Design review of a nanobody against Marinobacter PilZ

The target was the pilus assembly protein PilZ from Marinobacter, or possibly one domain of it. The site spanned strands and loops, taking in the N-terminus, a largely polar stretch of chain and a hydrophobic, proline-rich loop. The binder was a nanobody (VHH) of 113 residues. All structures and outcomes described here were computed by a model, and none has been tested in the laboratory.

Target sequence: MKLVHEQLGEFVFSTRDISDGGVFIVLGEQVFEPSIGDCVTVQVQGLPVPAPILDMVVVRRTIDGFGLQFADTAE

Starting nanobody: DVQLVESGGGLVQPGGSLRLSCAASESSFGVLSEAWYRQGPGEQRELVAVIILGRVTMYADSVKGRFTISRDNAKNMVYLLMSNLRPEDTAVYYCNRDNKPPWGQGTQVTVSS

This is the structural model for those sequences.
Amino acid sequence: MKLVHEQLGEFVFSTRDISDGGVFIVLGEQVFEPSIGDCVTVQVQGLPVPAPILDMVVVRRTIDGFGLQFADTAE
Amino acid sequence: DVQLVESGGGLVQPGGSLRLSCAASESSFGVLSEAWYRQGPGEQRELVAVIILGRVTMYADSVKGRFTISRDNAKNMVYLLMSNLRPEDTAVYYCNRDNKPPWGQGTQVTVSS
């Protein structure tokens, strides 16, 4: 999954948990240190046509990675 | 290792409706997309409908307003509700995860008067 943060740049992450309200991304070896509440855009890769670019918000950080929530549900 | 089994196909008259079902042997944990594809005679497999991140839907222009993709998380099921069917919708329909193997046997849909 491709992720773009306006200040920190562009990244490709794997995901672990996908639920109604959010996505957990796995940090791995990459350096990505957003603040809680930062807005990002994501785009799923690998489809035969371009996937929609989706707005998400960083809502959680753990030792393994961080949680994103869909911006229209983050209120 | 996941097994995907399509069902619900058949012969239907133009203007008719069908609901296809996709049964998966494993949960959708970590699955980014779940989709229906179709392949008509002598044609390449094309994307028909997709659910992205369990929430965002996208459709091929040829089926917009007529087809609806949905899922039931508790049952590991994905559905394709097809309405107002046309002869050009005749194809073998496949469900798939993340646009990669495995592909099932598919289910034949034939729209003919």

Numbering runs sequentially along each chain and follows no antibody scheme. In the starting model, the binder's CDR1 lay against target residues Thr15, Arg16, Asp17 and Val44. CDR2 covered a hydrophobic surface that included the target's Met1, Ile18, Val44, Pro52 and Phe70, while CDR3 and the framework met the target loop around Gly46 and Pro48. Each mutant was made from the running best, initially the starting nanobody. Mutated positions always belong to the binder.

1. With phenylalanine in place of Leu32 in CDR1 and glutamine in place of Ile52 in CDR2, predicted binding was much weaker. Leu32 had rested on the target's Thr15 and Val44, and Ile52 on its Val44, Leu47, Ala51 and Pro52. The mutant could not be placed reliably on the target, so its contacts were unknown. A bulky ring or a polar amide on this greasy surface could have been responsible, and neither mutation was kept.

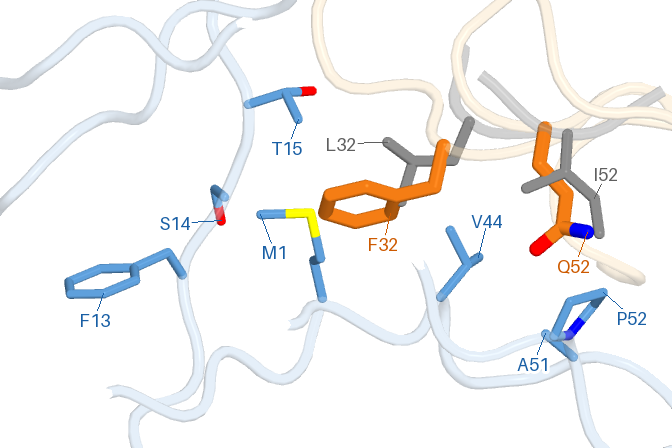
Phenylalanine for Leu32 and glutamine for Ile52 near target Thr15, Val44, Ala51 and Pro52, with old side chains gray, new ones orange and target residues blue. Only one of the repeated predictions is pictured each time, with dashes for its possible hydrogen bonds; the description keeps to bonds found in a majority of the models.

2. Alanine in place of Ser33 in CDR1, together with histidine in place of Gly54 in CDR2, strengthened predicted binding. Alanine only brushed the target's Leu47, as serine had. Histidine lay against the target's Ile18, which glycine had hardly reached. That added surface was a plausible source of the gain, although the mutations were not tested separately. Both entered the running best.

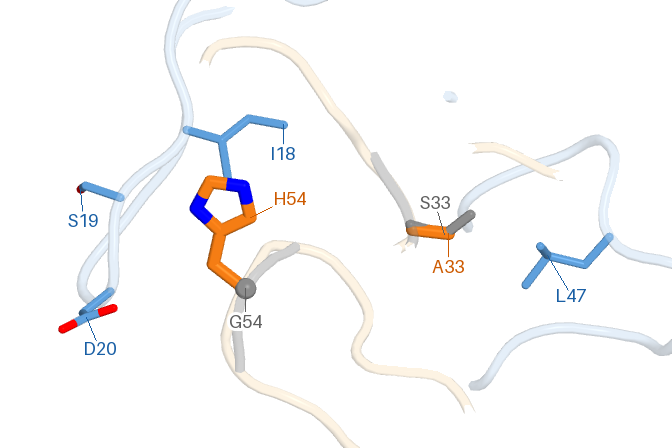
Histidine for Gly54 and alanine for Ser33, with target Ile18, Ser19, Asp20 and Leu47.

3. Asparagine in place of Gly30 in CDR1 gave stronger predicted binding. Glycine had grazed the target's Thr15, Arg16 and Ile18, and asparagine did no more than graze Arg16 and Ile18. Next door, however, the binder's Phe29 gained a backbone-to-backbone hydrogen bond with target Ile18. Asparagine is less flexible than glycine and may have helped by settling the loop. It was carried forward.

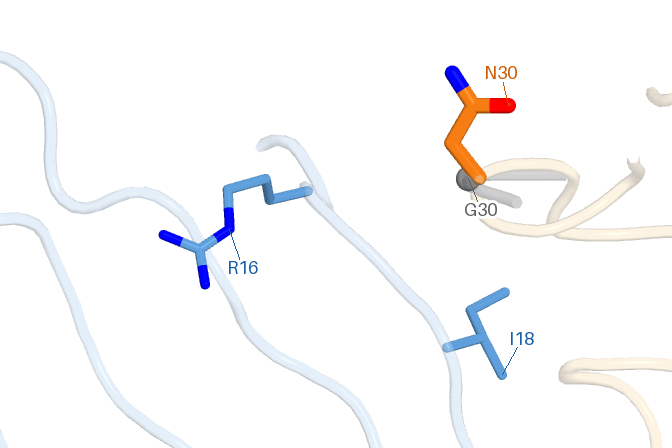
Asparagine for Gly30, beside target Arg16 and Ile18.

4. The mutant with leucine in place of Val31 and glycine in place of Ala33, both in CDR1, was predicted to bind far more weakly. Position 31 stayed at the fringe of target Ile18. Ala33 had by now settled against target Leu47, whereas glycine made no lasting contact. The binder's framework picked up contacts with target Leu47 and Val49, but the hydrogen bonds from binder Phe29 to target Ile18 and from binder Asn99 to target Gly46 disappeared, as did the contact of binder Leu53 with target Met1. Such scattered losses suggested a shifted fit, and the pair was discarded.

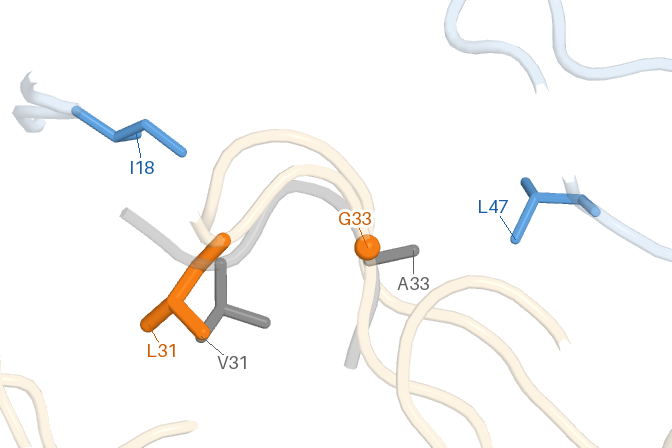
Leucine for Val31 and glycine for Ala33, with target Ile18 and Leu47.

5. Valine in place of Leu53 and isoleucine in place of His54, both in CDR2, weakened predicted binding sharply. Leu53 had reached into a hydrophobic cluster formed by the target's Met1, Val23, Val44 and Phe70, and the shorter valine reached only Phe70. Isoleucine kept the contact with target Ile18 and added Ser19. An underfilled cluster was a likely explanation, though isoleucine may have shared the blame. The running best was unchanged.

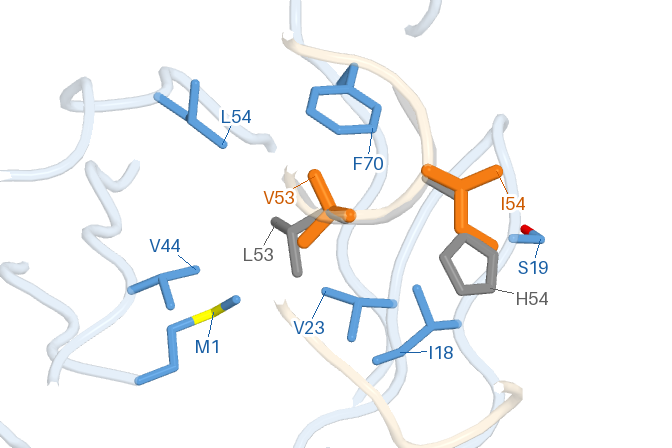
Valine for Leu53 and isoleucine for His54, among target Met1, Ile18, Ser19, Val23, Val44 and Phe70.

6. Glycine in place of Ala33, this time with isoleucine in place of Asn99 in CDR3, led to much weaker predicted binding. Glycine again let go of target Leu47. Isoleucine lay against the target's Leu47 and Pro48 as asparagine had, but its side chain could not make the hydrogen bond to the backbone of target Gly46. The binder's framework residues Tyr37 and Leu47 also lost touch with target Pro48. Neither mutation was retained.

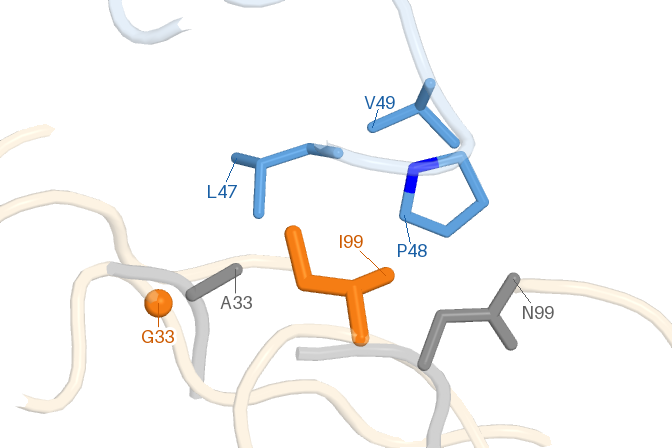
Isoleucine for Asn99 and glycine for Ala33 near target Leu47, Pro48 and Val49, with the old binder laid onto the new pose.

7. Tyrosine in place of Phe29 in CDR1 left predicted binding about the same. Both residues leaned on target Asp17 and formed the backbone hydrogen bond with target Ile18. The extra hydroxyl found no partner on the target, and a backbone bond does not directly involve the ring. Phenylalanine stayed.

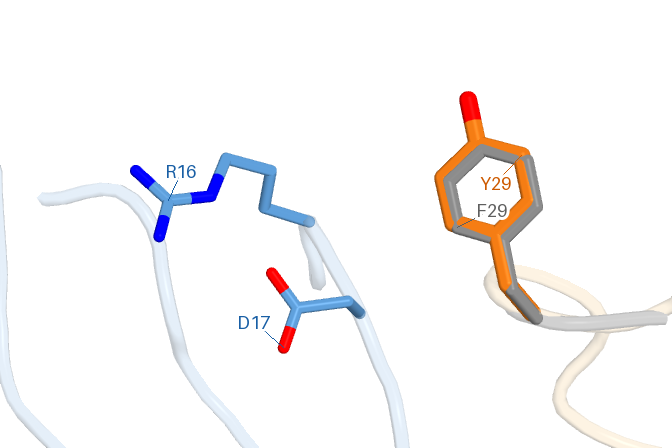
Tyrosine for Phe29, next to target Arg16 and Asp17.

8. Predicted binding became much weaker with tyrosine in place of Leu32. Leucine had touched the target's Thr15, Ile18 and Val44. Tyrosine kept Thr15 and Val44 but lost Ile18, and the binder's Ile52 came away from target Ala51. Along with the phenylalanine in the first mutant, this suggested that an aromatic ring fitted poorly here. Tyrosine was dropped.

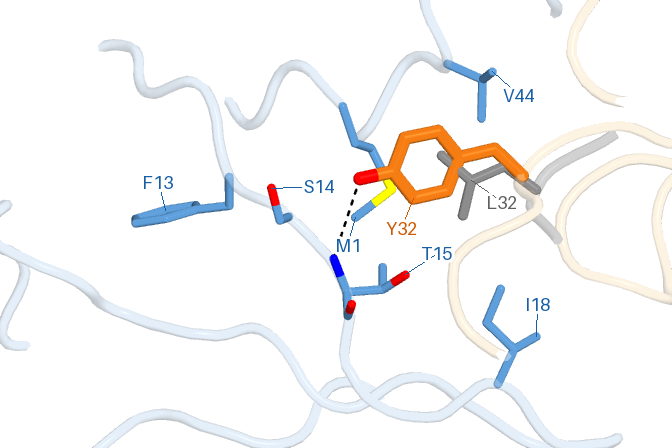
Tyrosine for Leu32, with target Met1, Phe13, Thr15, Ile18 and Val44.

9. Leucine in place of Asn99, on its own, made predicted binding far weaker. Leucine is close to asparagine in size and kept the contacts with the target's Leu47 and Pro48, but the hydrogen bond to target Gly46 was gone. Once more, the binder's Tyr37 and Leu47 parted from target Pro48. The amide seemed to anchor this loop in a way that hydrophobic contact could not, and asparagine remained.

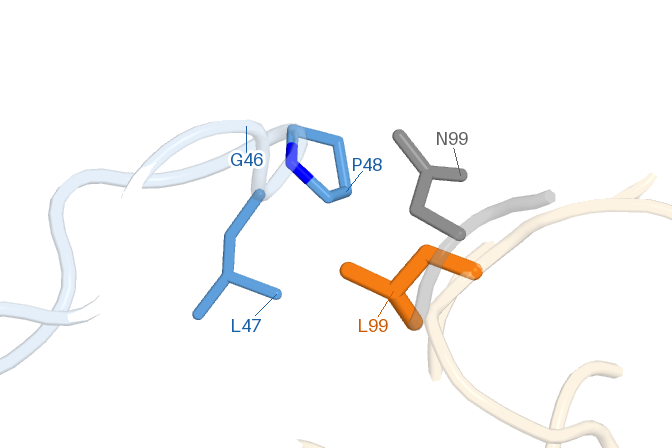
Leucine for Asn99, against target Gly46, Leu47 and Pro48.

10. Glutamate in place of Leu32 produced stronger predicted binding. It gave up leucine's contact with target Ile18 but still lay along the target's Thr15 and Val44, and it added hydrogen bonds to Thr15 and the backbone of target Met1. The binder's Asn99 lost its contact with target Pro48. Glutamate's slim, flexible stem apparently suited the nonpolar part of this spot, while its carboxylate reached polar groups that leucine could not use. This mutant became the running best.

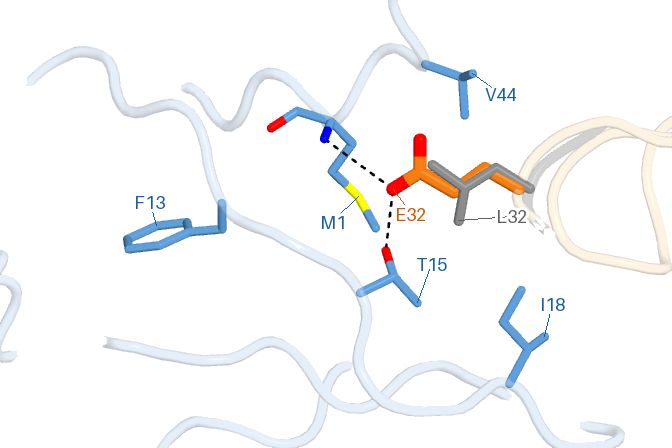
Glutamate for Leu32, with target Met1, Phe13, Thr15, Ile18 and Val44.

11. Combining glycine in place of Val31 with leucine in place of His54 left predicted binding much weaker. Position 31 still only skimmed target Ile18, while leucine kept histidine's contact with that residue and added target Ser19. Other nonpolar contacts appeared, but the backbone hydrogen bond between binder Phe29 and target Ile18 was lost. Glycine may have loosened CDR1, although its effect could not be separated from leucine's. Both were set aside.

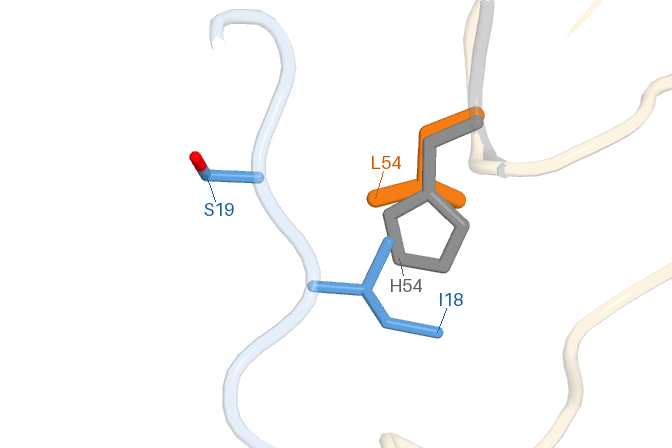
Leucine for His54, beside target Ile18 and Ser19.

12. Glycine in place of Asn30, a return to the starting residue, weakened predicted binding. Either residue made only glancing contact with the target's Thr15, Arg16 and Ile18, but with glycine the binder's Glu32 lost its hydrogen bond to target Met1. As in the third mutant, position 30 seemed to act by supporting its neighbors. Asparagine was retained.

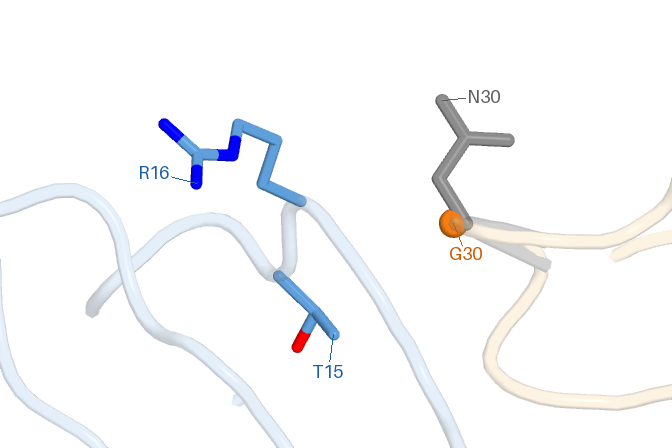
Glycine for Asn30, near target Thr15 and Arg16.

13. With aspartate in place of Leu53, the model predicted far weaker binding. Aspartate touched the target's Ile18 and Val23 but gave up leucine's contacts with Met1, Val44 and Phe70, and the binder's Ile52 left target Ala51. A short, charged side chain probably could neither fill the hydrophobic cluster nor make up for shedding its water. Leucine stayed.

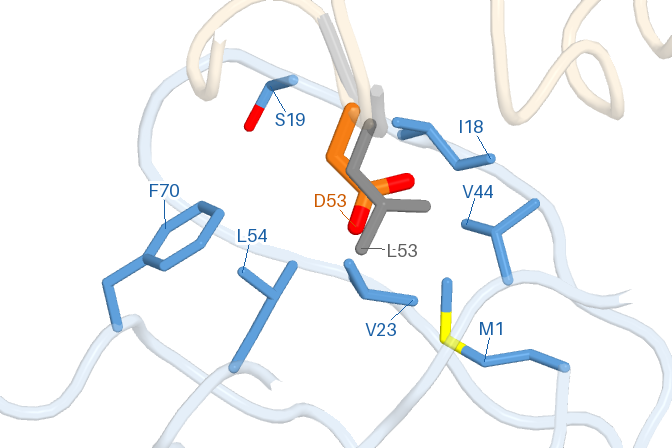
Aspartate for Leu53, among target Met1, Ile18, Val23, Val44 and Phe70.

14. Leucine in place of Glu32 and arginine in place of His54 gave much weaker predicted binding. Leucine regained target Ile18 but forfeited the hydrogen bonds to the target's Met1 and Thr15. Arginine rested on Ile18 as histidine had. The binder's Arg55 lost a hydrogen bond to the backbone of target Asp20, while its Asn73 gained one to that residue. The drop exceeded the gap between leucine and glutamate in the tenth mutant, so arginine probably added to the cost. Neither was kept.

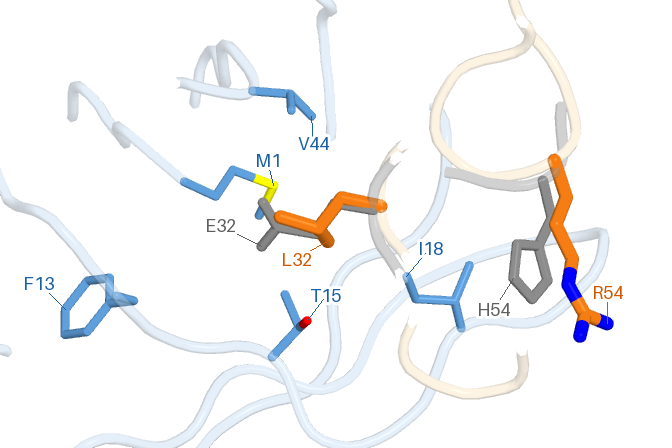
Leucine for Glu32 and arginine for His54, with target Met1, Thr15, Ile18 and Val44.

15. When serine in place of Phe29 accompanied leucine in place of Glu32, predicted binding was weaker. Serine lost the ring's contacts with the target's Arg16 and Asp17, but kept the backbone hydrogen bond with target Ile18 and added one with Asp17. Leucine again lacked glutamate's hydrogen bonds, and binder Leu53 slipped off target Val23. The return to leucine could alone have explained the decline, leaving serine's effect uncertain. The running best stood.

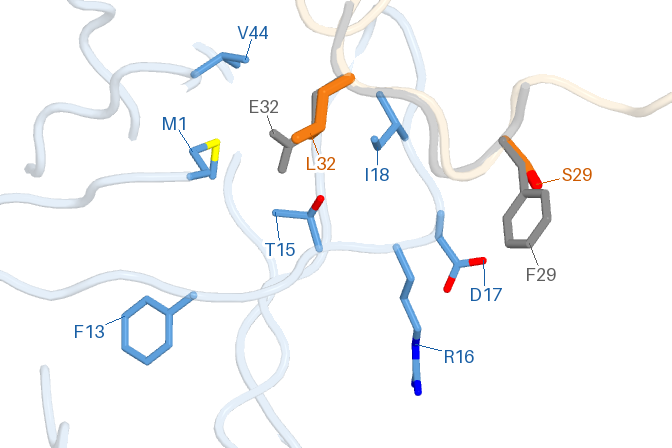
Leucine for Glu32 and serine for Phe29, with target Met1, Thr15, Arg16, Asp17, Ile18 and Val44.

16. Valine in place of Asn99 resulted in much weaker predicted binding. It kept the contact with target Leu47 but, like isoleucine and leucine, lost the hydrogen bond to target Gly46. A new contact between binder Asn30 and target Arg16 did not compensate. The framework kept its hold on target Pro48 this time, which pointed to the missing hydrogen bond as the shared problem. Valine was not adopted.

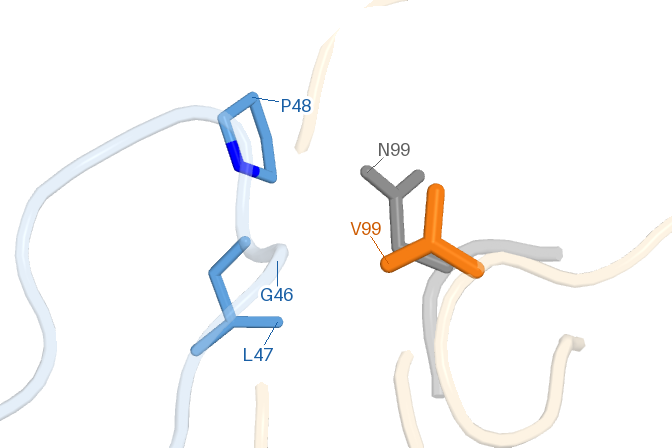
Valine for Asn99, against target Gly46, Leu47 and Pro48.

The best design overall was the tenth mutant, which differed from the start by Asn30, Glu32, Ala33 and His54. Its predicted binding was far stronger than that of the starting nanobody, and its interface was modelled with confidence.

Final nanobody: DVQLVESGGGLVQPGGSLRLSCAASESSFNVEAEAWYRQGPGEQRELVAVIILHRVTMYADSVKGRFTISRDNAKNMVYLLMSNLRPEDTAVYYCNRDNKPPWGQGTQVTVSS

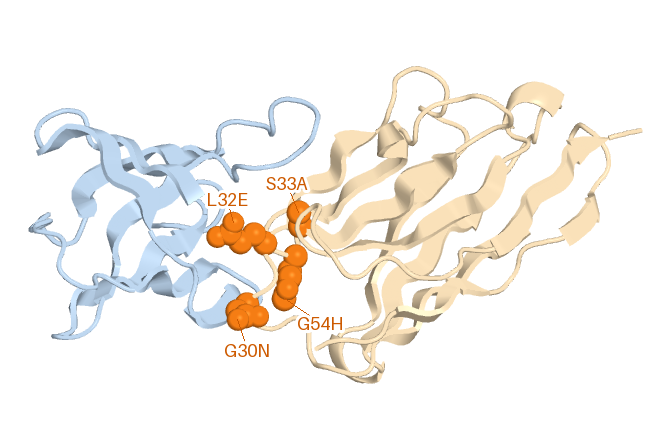
The whole final complex, with the target pale blue, the binder pale orange and the side chains that differ from the start shown as orange spheres.

For this target, the predictions favored a hydrophobic center with well-placed hydrogen bonds around it. The clearest preferences in the binder were leucine at 53 to fill the target's Met1, Val23, Val44 and Phe70 cluster, glutamate at 32 to bond with target Met1 and Thr15, and asparagine at 99 to bond with the target's Gly46 backbone. Asparagine at 30 appeared to support CDR1, and either phenylalanine or tyrosine served at 29. Alanine at 33, against target Leu47, and histidine at 54, against target Ile18, helped as a pair, and every mutant that replaced either was predicted to bind more weakly, though always with a second mutation present.

The rest of the modelled interface was not tested position by position. Binder Ile52, Val56 and Met58 covered the nonpolar surface around the target's Val49, Pro52 and Leu54, binder Tyr37 and Leu47 held target Pro48, and binder Arg55 formed a salt bridge with target Asp72. The predictions argued against an aromatic ring at binder position 32, a short charged residue at 53, an aliphatic residue at 99 and glycine at 30. Less firmly, since they appeared only in double mutants, they also disfavored glycine at 31 or 33, leucine at 31, glutamine at 52 and valine at 53.